The target is a chalcone isomerase domain-containing protein from Xanthomonadales.

Target sequence: MFLTRGLALWLLLVSFGAQAANIAGHEFAERINVPGVGSNLRLSGAATLDRNFVPFYAAALYLPASVRSLDQLQSGLSPYRVTLVWQIPELDDEHVDDYWRKAFAEAAGPARLSRIKANVERFVDVFGAARHGQVVLFDYIPDAGMRIFVDDKPAGQLAGVEFNTVLLSIWLGDKAPRDFRTALTAGLSPN

Starting minibinder: MKRGLTKEFIEFFEKVLEKMLEAAEKNGDEADYERYRRFRNKYDDARKNGDGDATDLLWEMIFA

A model of the two together, with the target as the first chain:
Amino acid sequence: MFLTRGLALWLLLVSFGAQAANIAGHEFAERINVPGVGSNLRLSGAATLDRNFVPFYAAALYLPASVRSLDQLQSGLSPYRVTLVWQIPELDDEHVDDYWRKAFAEAAGPARLSRIKANVERFVDVFGAARHGQVVLFDYIPDAGMRIFVDDKPAGQLAGVEFNTVLLSIWLGDKAPRDFRTALTAGLSPN
Amino acid sequence: MKRGLTKEFIEFFEKVLEKMLEAAEKNGDEADYERYRRFRNKYDDARKNGDGDATDLLWEMIFA
């Protein structure tokens, strides 16, 4: 009886405080260095975005140590990385574009969507077809905007604080699925 | 462009349909069973006839 409790506690402490996430077969490292965003970024959390039981993509949020709250992250003044890994076998470029347009429309609402529409169109033009395992990197750099890579190739860069606030809210705002948003922000204080 | 049911799509759709059925059985909800039957039938038809766009079926599952 005593040996069982001691062993279980020891295993919990030793085993995997360092291993943050293996989601849909993708290993999200706990610490990464991202030129232009920061060194030793921590994994805040990762999850699969599911729609009607379809695993659509996995995403992970990486933060500098100085970013401790959701308010700091959403201020537009803090750098971060979102890593997105497509989970569907294939989705053509028309469907990928339509997904992002729907996501921006839902997150922004009509007034903000009208103001950012040109940026939304530039954003969707970054992407072609999606395939299983394709990695999209979203690197937010406050003075420069969102730097985007697709499978390690530069794909675009989009300035504008309002546009990038809406983009982040696609994953972390009130319209994002609650379990997904909660998982990505697990490394932040609730406020 | 039409996409046939590759082995990768088959494995993916079978897994999704299994999850839909498991949820319907857990909840006992007729709407969940109807969703499962609808997509199972569409998938089985595409599988049998070999005509249909796998990406269109995927899109329907995501946004229906």
């Amino acid at each position: 009886m005593f040996l069982t409790r001691g062993l279980a506690l020891w295993l919990l402490l030793v085993s995997f405080g360092a291993q943050a996430a293996n989601i849909a077969g993708h290993e999200f490292a706990e610490r990464i260095n991202v030129p232009g965003v920061g060194s030793n970024l921590r994994l805040s959390g990762a999850a699969t975005l599911d729609r009607n039981f379809v695993p659509f993509y996995a995403a992970a949020l990486y933060l500098p140590a100085s970013v401790r709250s959701l308010d700091q992250l959403q201020s537009g003044l803090s750098p971060y990385r979102v890593t997105l890994v497509w989970q569907i076998p294939e989705l053509d470029d028309e469907h990928v574009d339509d997904y992002w347009r729907k996501a921006f429309a839902e997150a922004a609402g009509p007034a903000r969507l009208s103001r950012i529409k040109a940026n939304v169109e530039r954003f969707v033009d970054v992407f072609g077809a999606a395939r299983h395992g394709q990695v999209v990197l979203f690197d937010y750099i406050p003075d420069a905007g969102m730097r985007i890579f697709v499978d390690d190739k530069p794909a675009g860069q989009l300035a504008g604080v309002e546009f990038n606030t809406v983009l982040l809210s696609i994953w972390l705002g009130d319209k994002a699925p609650r379990d997904f948003r909660t998982a990505l922000t697990a490394g932040l204080s609730p406020n | 462009m039409k996409r046939g049911l590759t082995k990768e799509f088959i494995e993916f759709f079978e897994k999704v349909l299994e999850k839909m059925l498991e949820a319907a059985e857990k909840n006992g909800d007729e709407a969940d069973y109807e969703r499962y039957r609808r997509f199972r039938n569409k998938y089985d038809d595409a599988r049998k006839n070999g005509d249909g766009d796998a990406t269109d079926l995927l899109w329907e599952m995501i946004f229906a």

All structures and binding effects described here are predicted by computation, not measured.

What does Ile62→Ala do in the binder's third helix? Ile62 rests against the target's Arg51, Val54 and Phe56, and hydrogen-bonds through backbone to Asn52. The modelled interface improves, and this variant becomes the baseline. Alanine keeps all but the Arg51 contact, while binder Leu58 gains target Val54 and binder Phe63 gains target Phe56. The smaller side chain probably lets the helix settle closer.

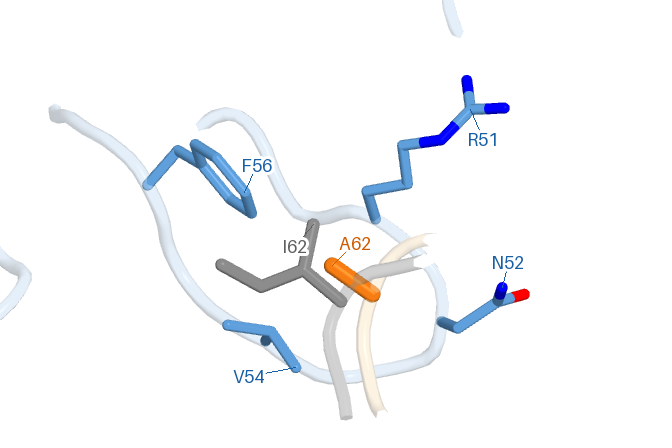
Ile62→Ala beside target Arg51, Asn52, Val54 and Phe56, with the old side chain gray, the new one orange and target residues blue. Each close-up shows one of several predicted models, with close polar atoms joined by dashes; the text follows the consensus of the predictions, so the two can differ.

How does the binder fare with Met1→Tyr, Val16→Ile and Leu58→Ala? Met1 has no lasting contact, Val16 meets target Phe53 and Val54, and Leu58 meets Val54, Phe56 and Ile88. The prediction is about level, so the baseline stays. Tyr1 remains unengaged, Ile16 adds target Pro55, and Ala58 only grazes the surface. Gains and losses may cancel.

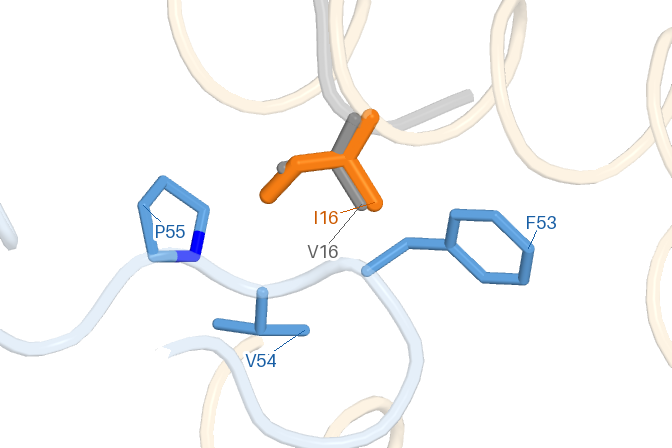
Val16→Ile with target Phe53, Val54 and Pro55.

What follows from Arg3→Lys, Trp59→Tyr and Met61→Ala? Arg3 forms a salt bridge with target Glu90, Trp59 lies against His95, Asp98, Tyr99 and Lys102, and Met61 brushes Asn52 and Val54. This variant ranks lower and is dropped. Tyr59 makes extensive contacts, including hydrogen bonds to target Asp98 and the Tyr99 backbone, and Ala61 stays marginal. However, the salt bridge disappears, and binder Phe9 and Met20 lose their packing. Those losses may outweigh the new bonds, though no single substitution can be blamed.

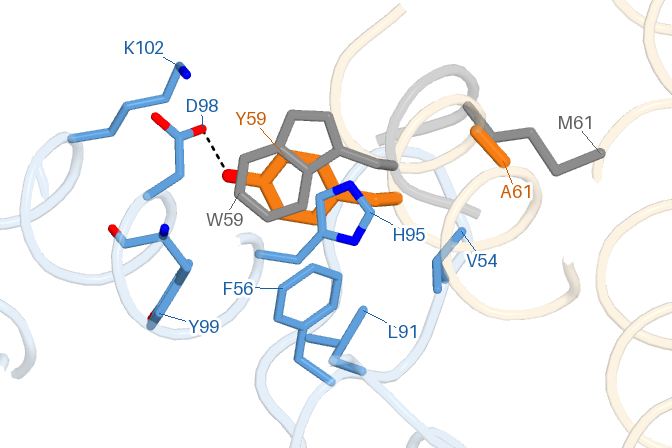
Trp59→Tyr and Met61→Ala with target Val54, Phe56, Leu91, His95, Asp98, Tyr99 and Lys102.

Does Phe12→Met matter in the binder's first helix? Phe12 covers a nonpolar patch formed by target Val54, Pro55, Ile88 and Pro89. Predicted binding barely moves, and the baseline is kept. Methionine reaches only the prolines, suggesting that partial hydrophobic cover is enough.

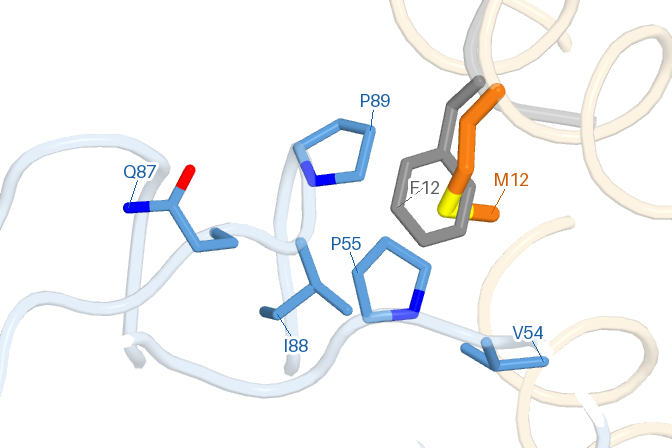
Phe12→Met with target Val54, Pro55, Ile88 and Pro89.

What about Glu8→Leu, Met20→Ile and Ala62→Trp together? Glu8 touches target Pro89, Met20 touches Phe53, and Ala62 sits against Val54 and Phe56. The variant is far less likely to bind, by the model, and is discarded. It cannot be placed reliably on the target, so its contacts are unknown. Crowding by tryptophan where alanine improved on isoleucine is plausible, but the other substitutions could contribute.

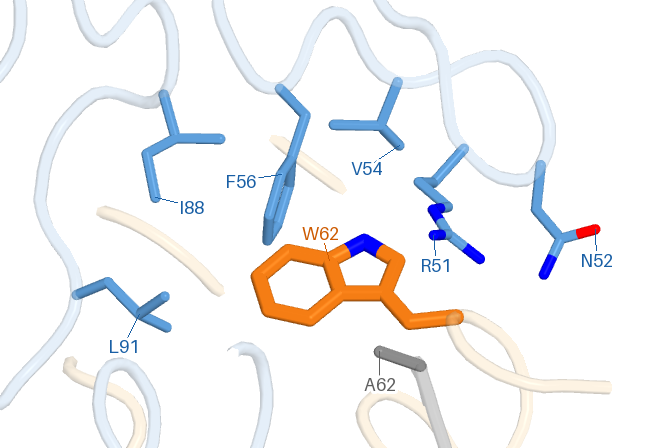
Ala62→Trp with target Arg51, Asn52, Val54 and Phe56.

Where do Glu8→Ala, Phe12→Val and Asp56→Glu leave the binder? Glu8 and Phe12 share target Pro89, with Phe12 spanning the wider nonpolar patch, while binder Asp56 skims target His95. The variant ranks about even with the baseline, which stands. Ala8 and Val12 both touch Pro89, and Glu56 hydrogen-bonds to His95. A smaller hydrophobic residue at 12 seems tolerable, at least in this company.

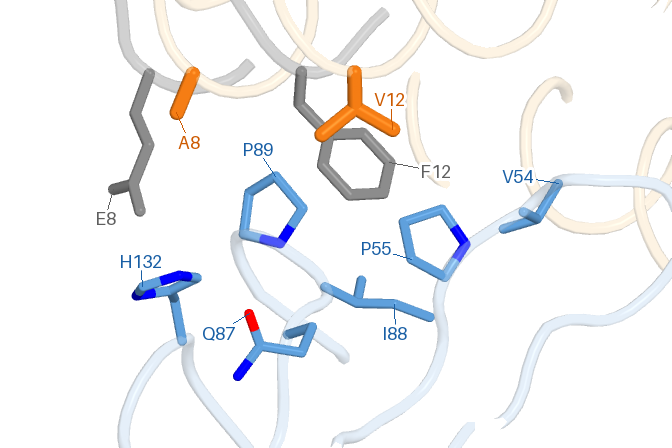
Phe12→Val and Glu8→Ala with target Val54, Pro55, Ile88 and Pro89.

How do Phe9→His, Trp59→Thr and Phe63→Tyr play out? Phe9 leans on target Pro89 and Glu90, Trp59 on the helix from His95 to Lys102, and Phe63 on Arg51, Phe56 and Lys102. The modelled interface deteriorates, and the substitutions are not kept. Tyr63 preserves its contacts, but His9 holds only Pro89, Thr59 holds only His95, and binder Leu58 leaves target Val54 and Ile88. Reduced nonpolar packing is a likely cause.

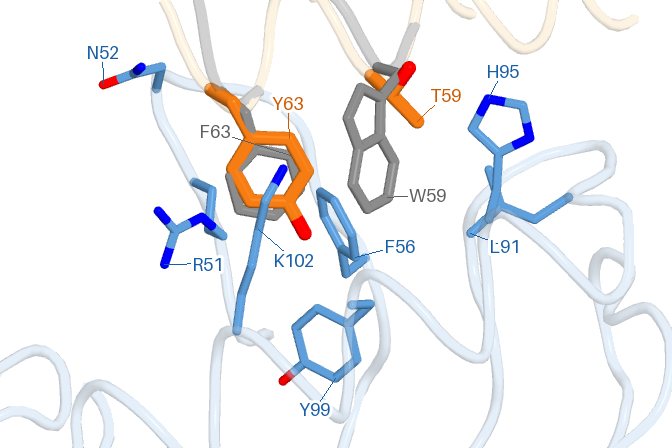
Phe63→Tyr and Trp59→Thr with target Arg51, Phe56, His95, Tyr99 and Lys102.

What happens with Met1→Ser, Arg3→Lys and Phe12→Glu? In the baseline, Met1 has no stable partner, Arg3 pairs with target Glu90, and Phe12 covers the nonpolar patch. This variant comes out behind in the prediction and is set aside. Neither Ser1 nor Lys3 engages the target, and Glu12 touches just Pro55 and Pro89. Methionine reached the same residues without penalty, so charge on this patch is a suspect. Binder Asp56 also approaches the like-charged target Asp92.

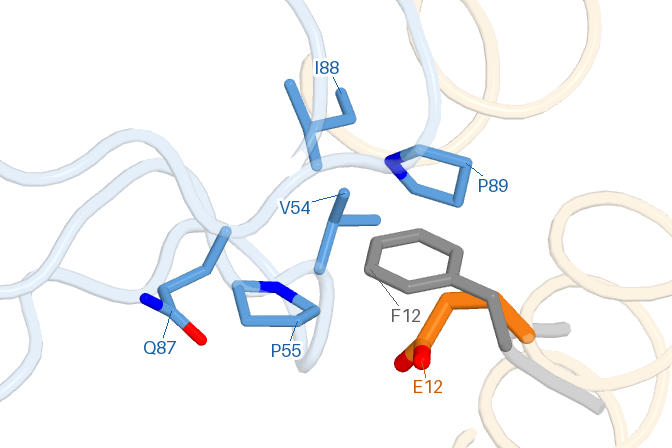
Phe12→Glu with target Val54, Pro55, Ile88 and Pro89.

Do Lys26→Glu, Trp59→Phe and Ala64→Ser shift the balance? Lys26 makes no regular contact, Trp59 lies along the target helix, and Ala64 grazes target Asn52. Expected binding is much the same, leaving the baseline in place. Glu26 stays free, and Ser64 forms a backbone hydrogen bond with Asn52. Phe59 gives up target Lys102 but adds Phe56 and Leu91, apparently a fair exchange.

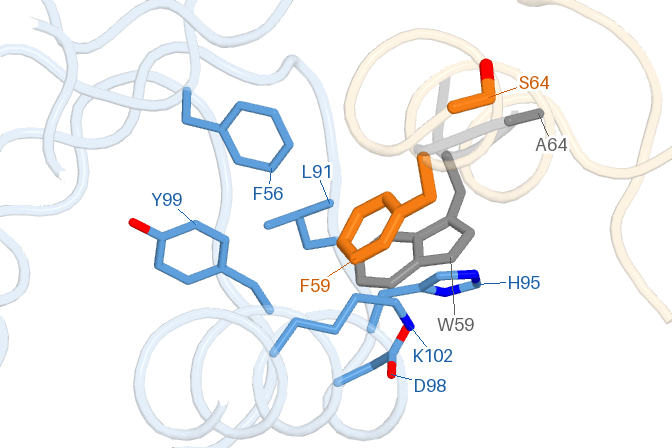
Trp59→Phe and Ala64→Ser with target Phe56, Leu91, His95, Asp98, Tyr99 and Lys102.

What is the effect of reversing a binder charge with Arg3→Asp? Arg3 supplies the salt bridge to target Glu90. The model finds little difference, and the baseline is retained. Asp3 has no lasting contact, so this loop's salt bridge appears dispensable. Its loss alone therefore probably does not explain the variants containing Lys3.

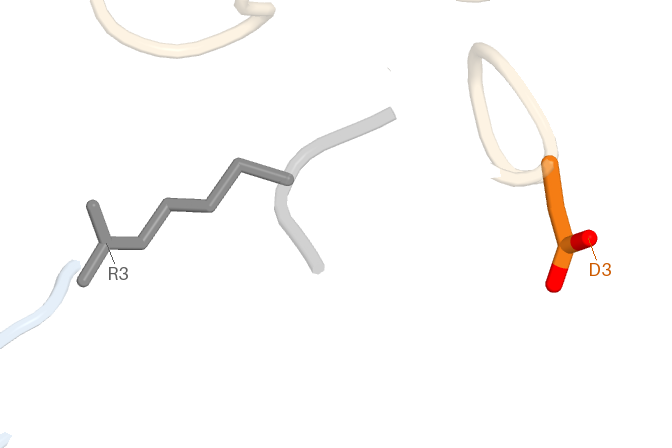
Arg3→Asp, with the old binder overlaid on the new pose and no target residue near enough to draw.

How does Phe12→Asp perform alone? The binder's ring at this position spans target Val54, Pro55, Ile88 and Pro89. The variant is expected to be a much weaker binder and is rejected. Asp12 touches only Pro89, and binder Glu8 loses its contact there. Since Val12 had equally limited reach, the likely problem is the cost of stripping water from a carboxylate against a nonpolar surface. That also fits the Glu12 result.

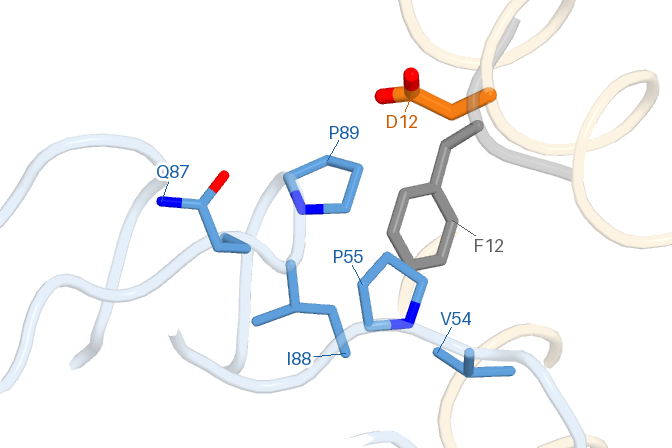
Phe12→Asp with target Val54, Pro55, Ile88 and Pro89.

What does Trp59→Phe do by itself? Binder Trp59 contacts target His95, Asp98, Tyr99 and Lys102. The modelled interface holds steady, and the baseline is unchanged. Phenylalanine again trades Lys102 for Phe56 and Leu91, while binder Asp56 hydrogen-bonds to His95. Either ring seems to fill this site adequately.

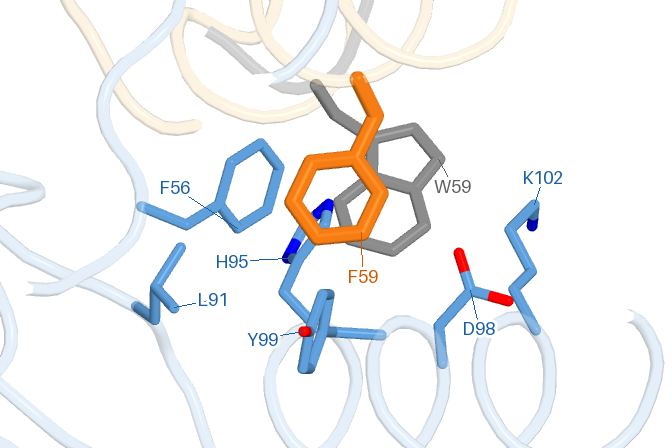
Trp59→Phe with target Phe56, Leu91, His95, Asp98, Tyr99 and Lys102.

What comes of combining Glu8→Ala, Trp59→Phe and Met61→Ile? Glu8 touches target Pro89, Trp59 lines the target helix, and Met61 only just reaches Asn52 and Val54. The combination comes out ahead in the prediction, and all its substitutions enter the baseline. Ala8 keeps Pro89, and Phe59 sits as it did alone. Ile61 packs against target Val54 and makes a backbone hydrogen bond with Asn52, while binder Arg35 engages Asn52 and Phe53. Ala8 and Phe59 appeared in neutral variants, which points toward Ile61, but it is not tested alone and the effect may be joint.

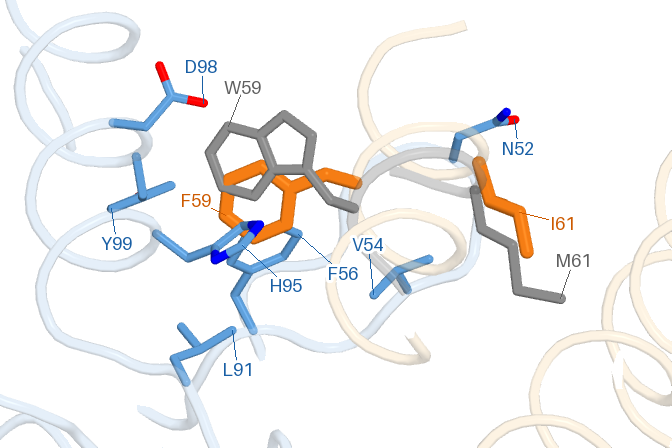
Trp59→Phe and Met61→Ile with target Asn52, Val54, Phe56, Leu91, His95, Asp98 and Tyr99.

Does Asn49→Thr in the binder's second helix make a difference? Asn49 has no persistent contact with the target. The variant ranks alongside the baseline and is not adopted. Thr49 makes no lasting contact either, which probably explains the tie.

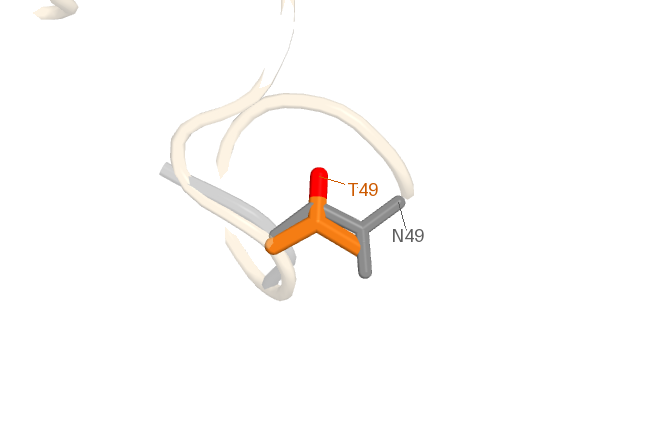
Asn49→Thr, with no target residue near enough to draw.

How does the binder respond to Phe9→Ala? Phe9 lies against target Pro89 and Glu90. The variant is less likely to bind, by the model, so phenylalanine stays. Ala9 scarcely reaches Pro89, and binder Ala8 loses that contact too. Despite gains around target Asn52 and Phe53, the ring seems needed to seat the first helix on this loop, consistent with the decline of the variant containing His9.

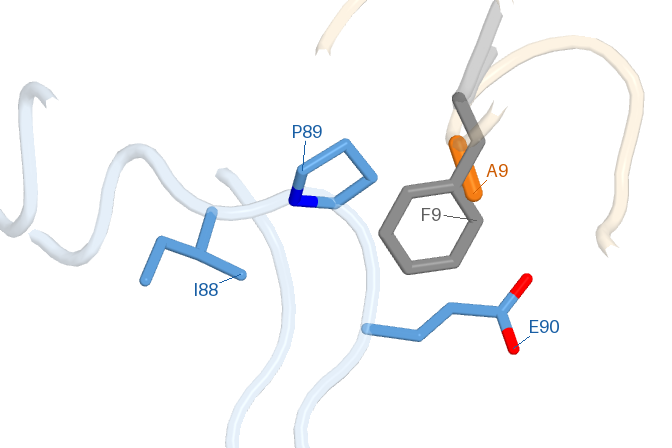
Phe9→Ala with target Ile88, Pro89 and Glu90.

The best design carries Glu8→Ala, Trp59→Phe, Met61→Ile and Ile62→Ala. It ranks far higher than the start, and its predicted interface is confident.

Final sequence: MKRGLTKAFIEFFEKVLEKMLEAAEKNGDEADYERYRRFRNKYDDARKNGDGDATDLLFEIAFA

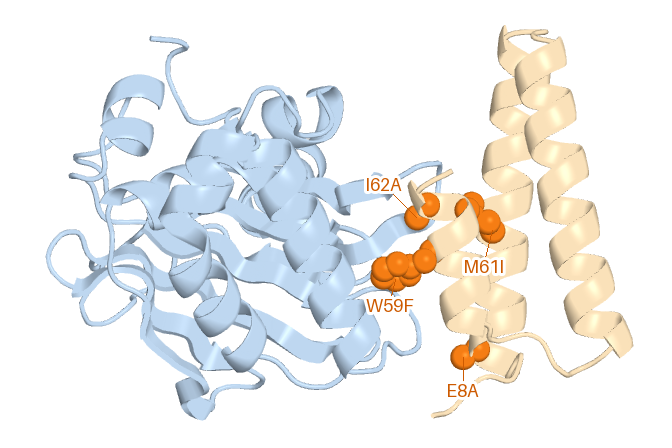
The whole final complex, with the target pale blue, the binder pale orange and side chains that differ from the start as orange spheres.

Against this target, the predictions favor close hydrophobic packing from the binder's first and third helices. On the first, they favor phenylalanine at 9 against target Pro89 and Glu90, and a nonpolar residue at 12 over the patch around Pro55 and Pro89. Binder Val16, Met20 and Ala23 cover target Phe53. On the third, they favor phenylalanine or tryptophan at 59 against the helix bearing His95 and Tyr99, and a small residue at 62 against target Val54 and Phe56. Binder Leu58, Ile61 and Phe63 complete that face, though their separate contributions are untested.

The salt bridge from binder position 3 appears optional, and extra hydrogen bonds do not guarantee a predicted gain. The model argues against an acidic residue at 12 or alanine at 9 and, less certainly because other substitutions came along, against tryptophan at 62 or threonine or tyrosine at 59.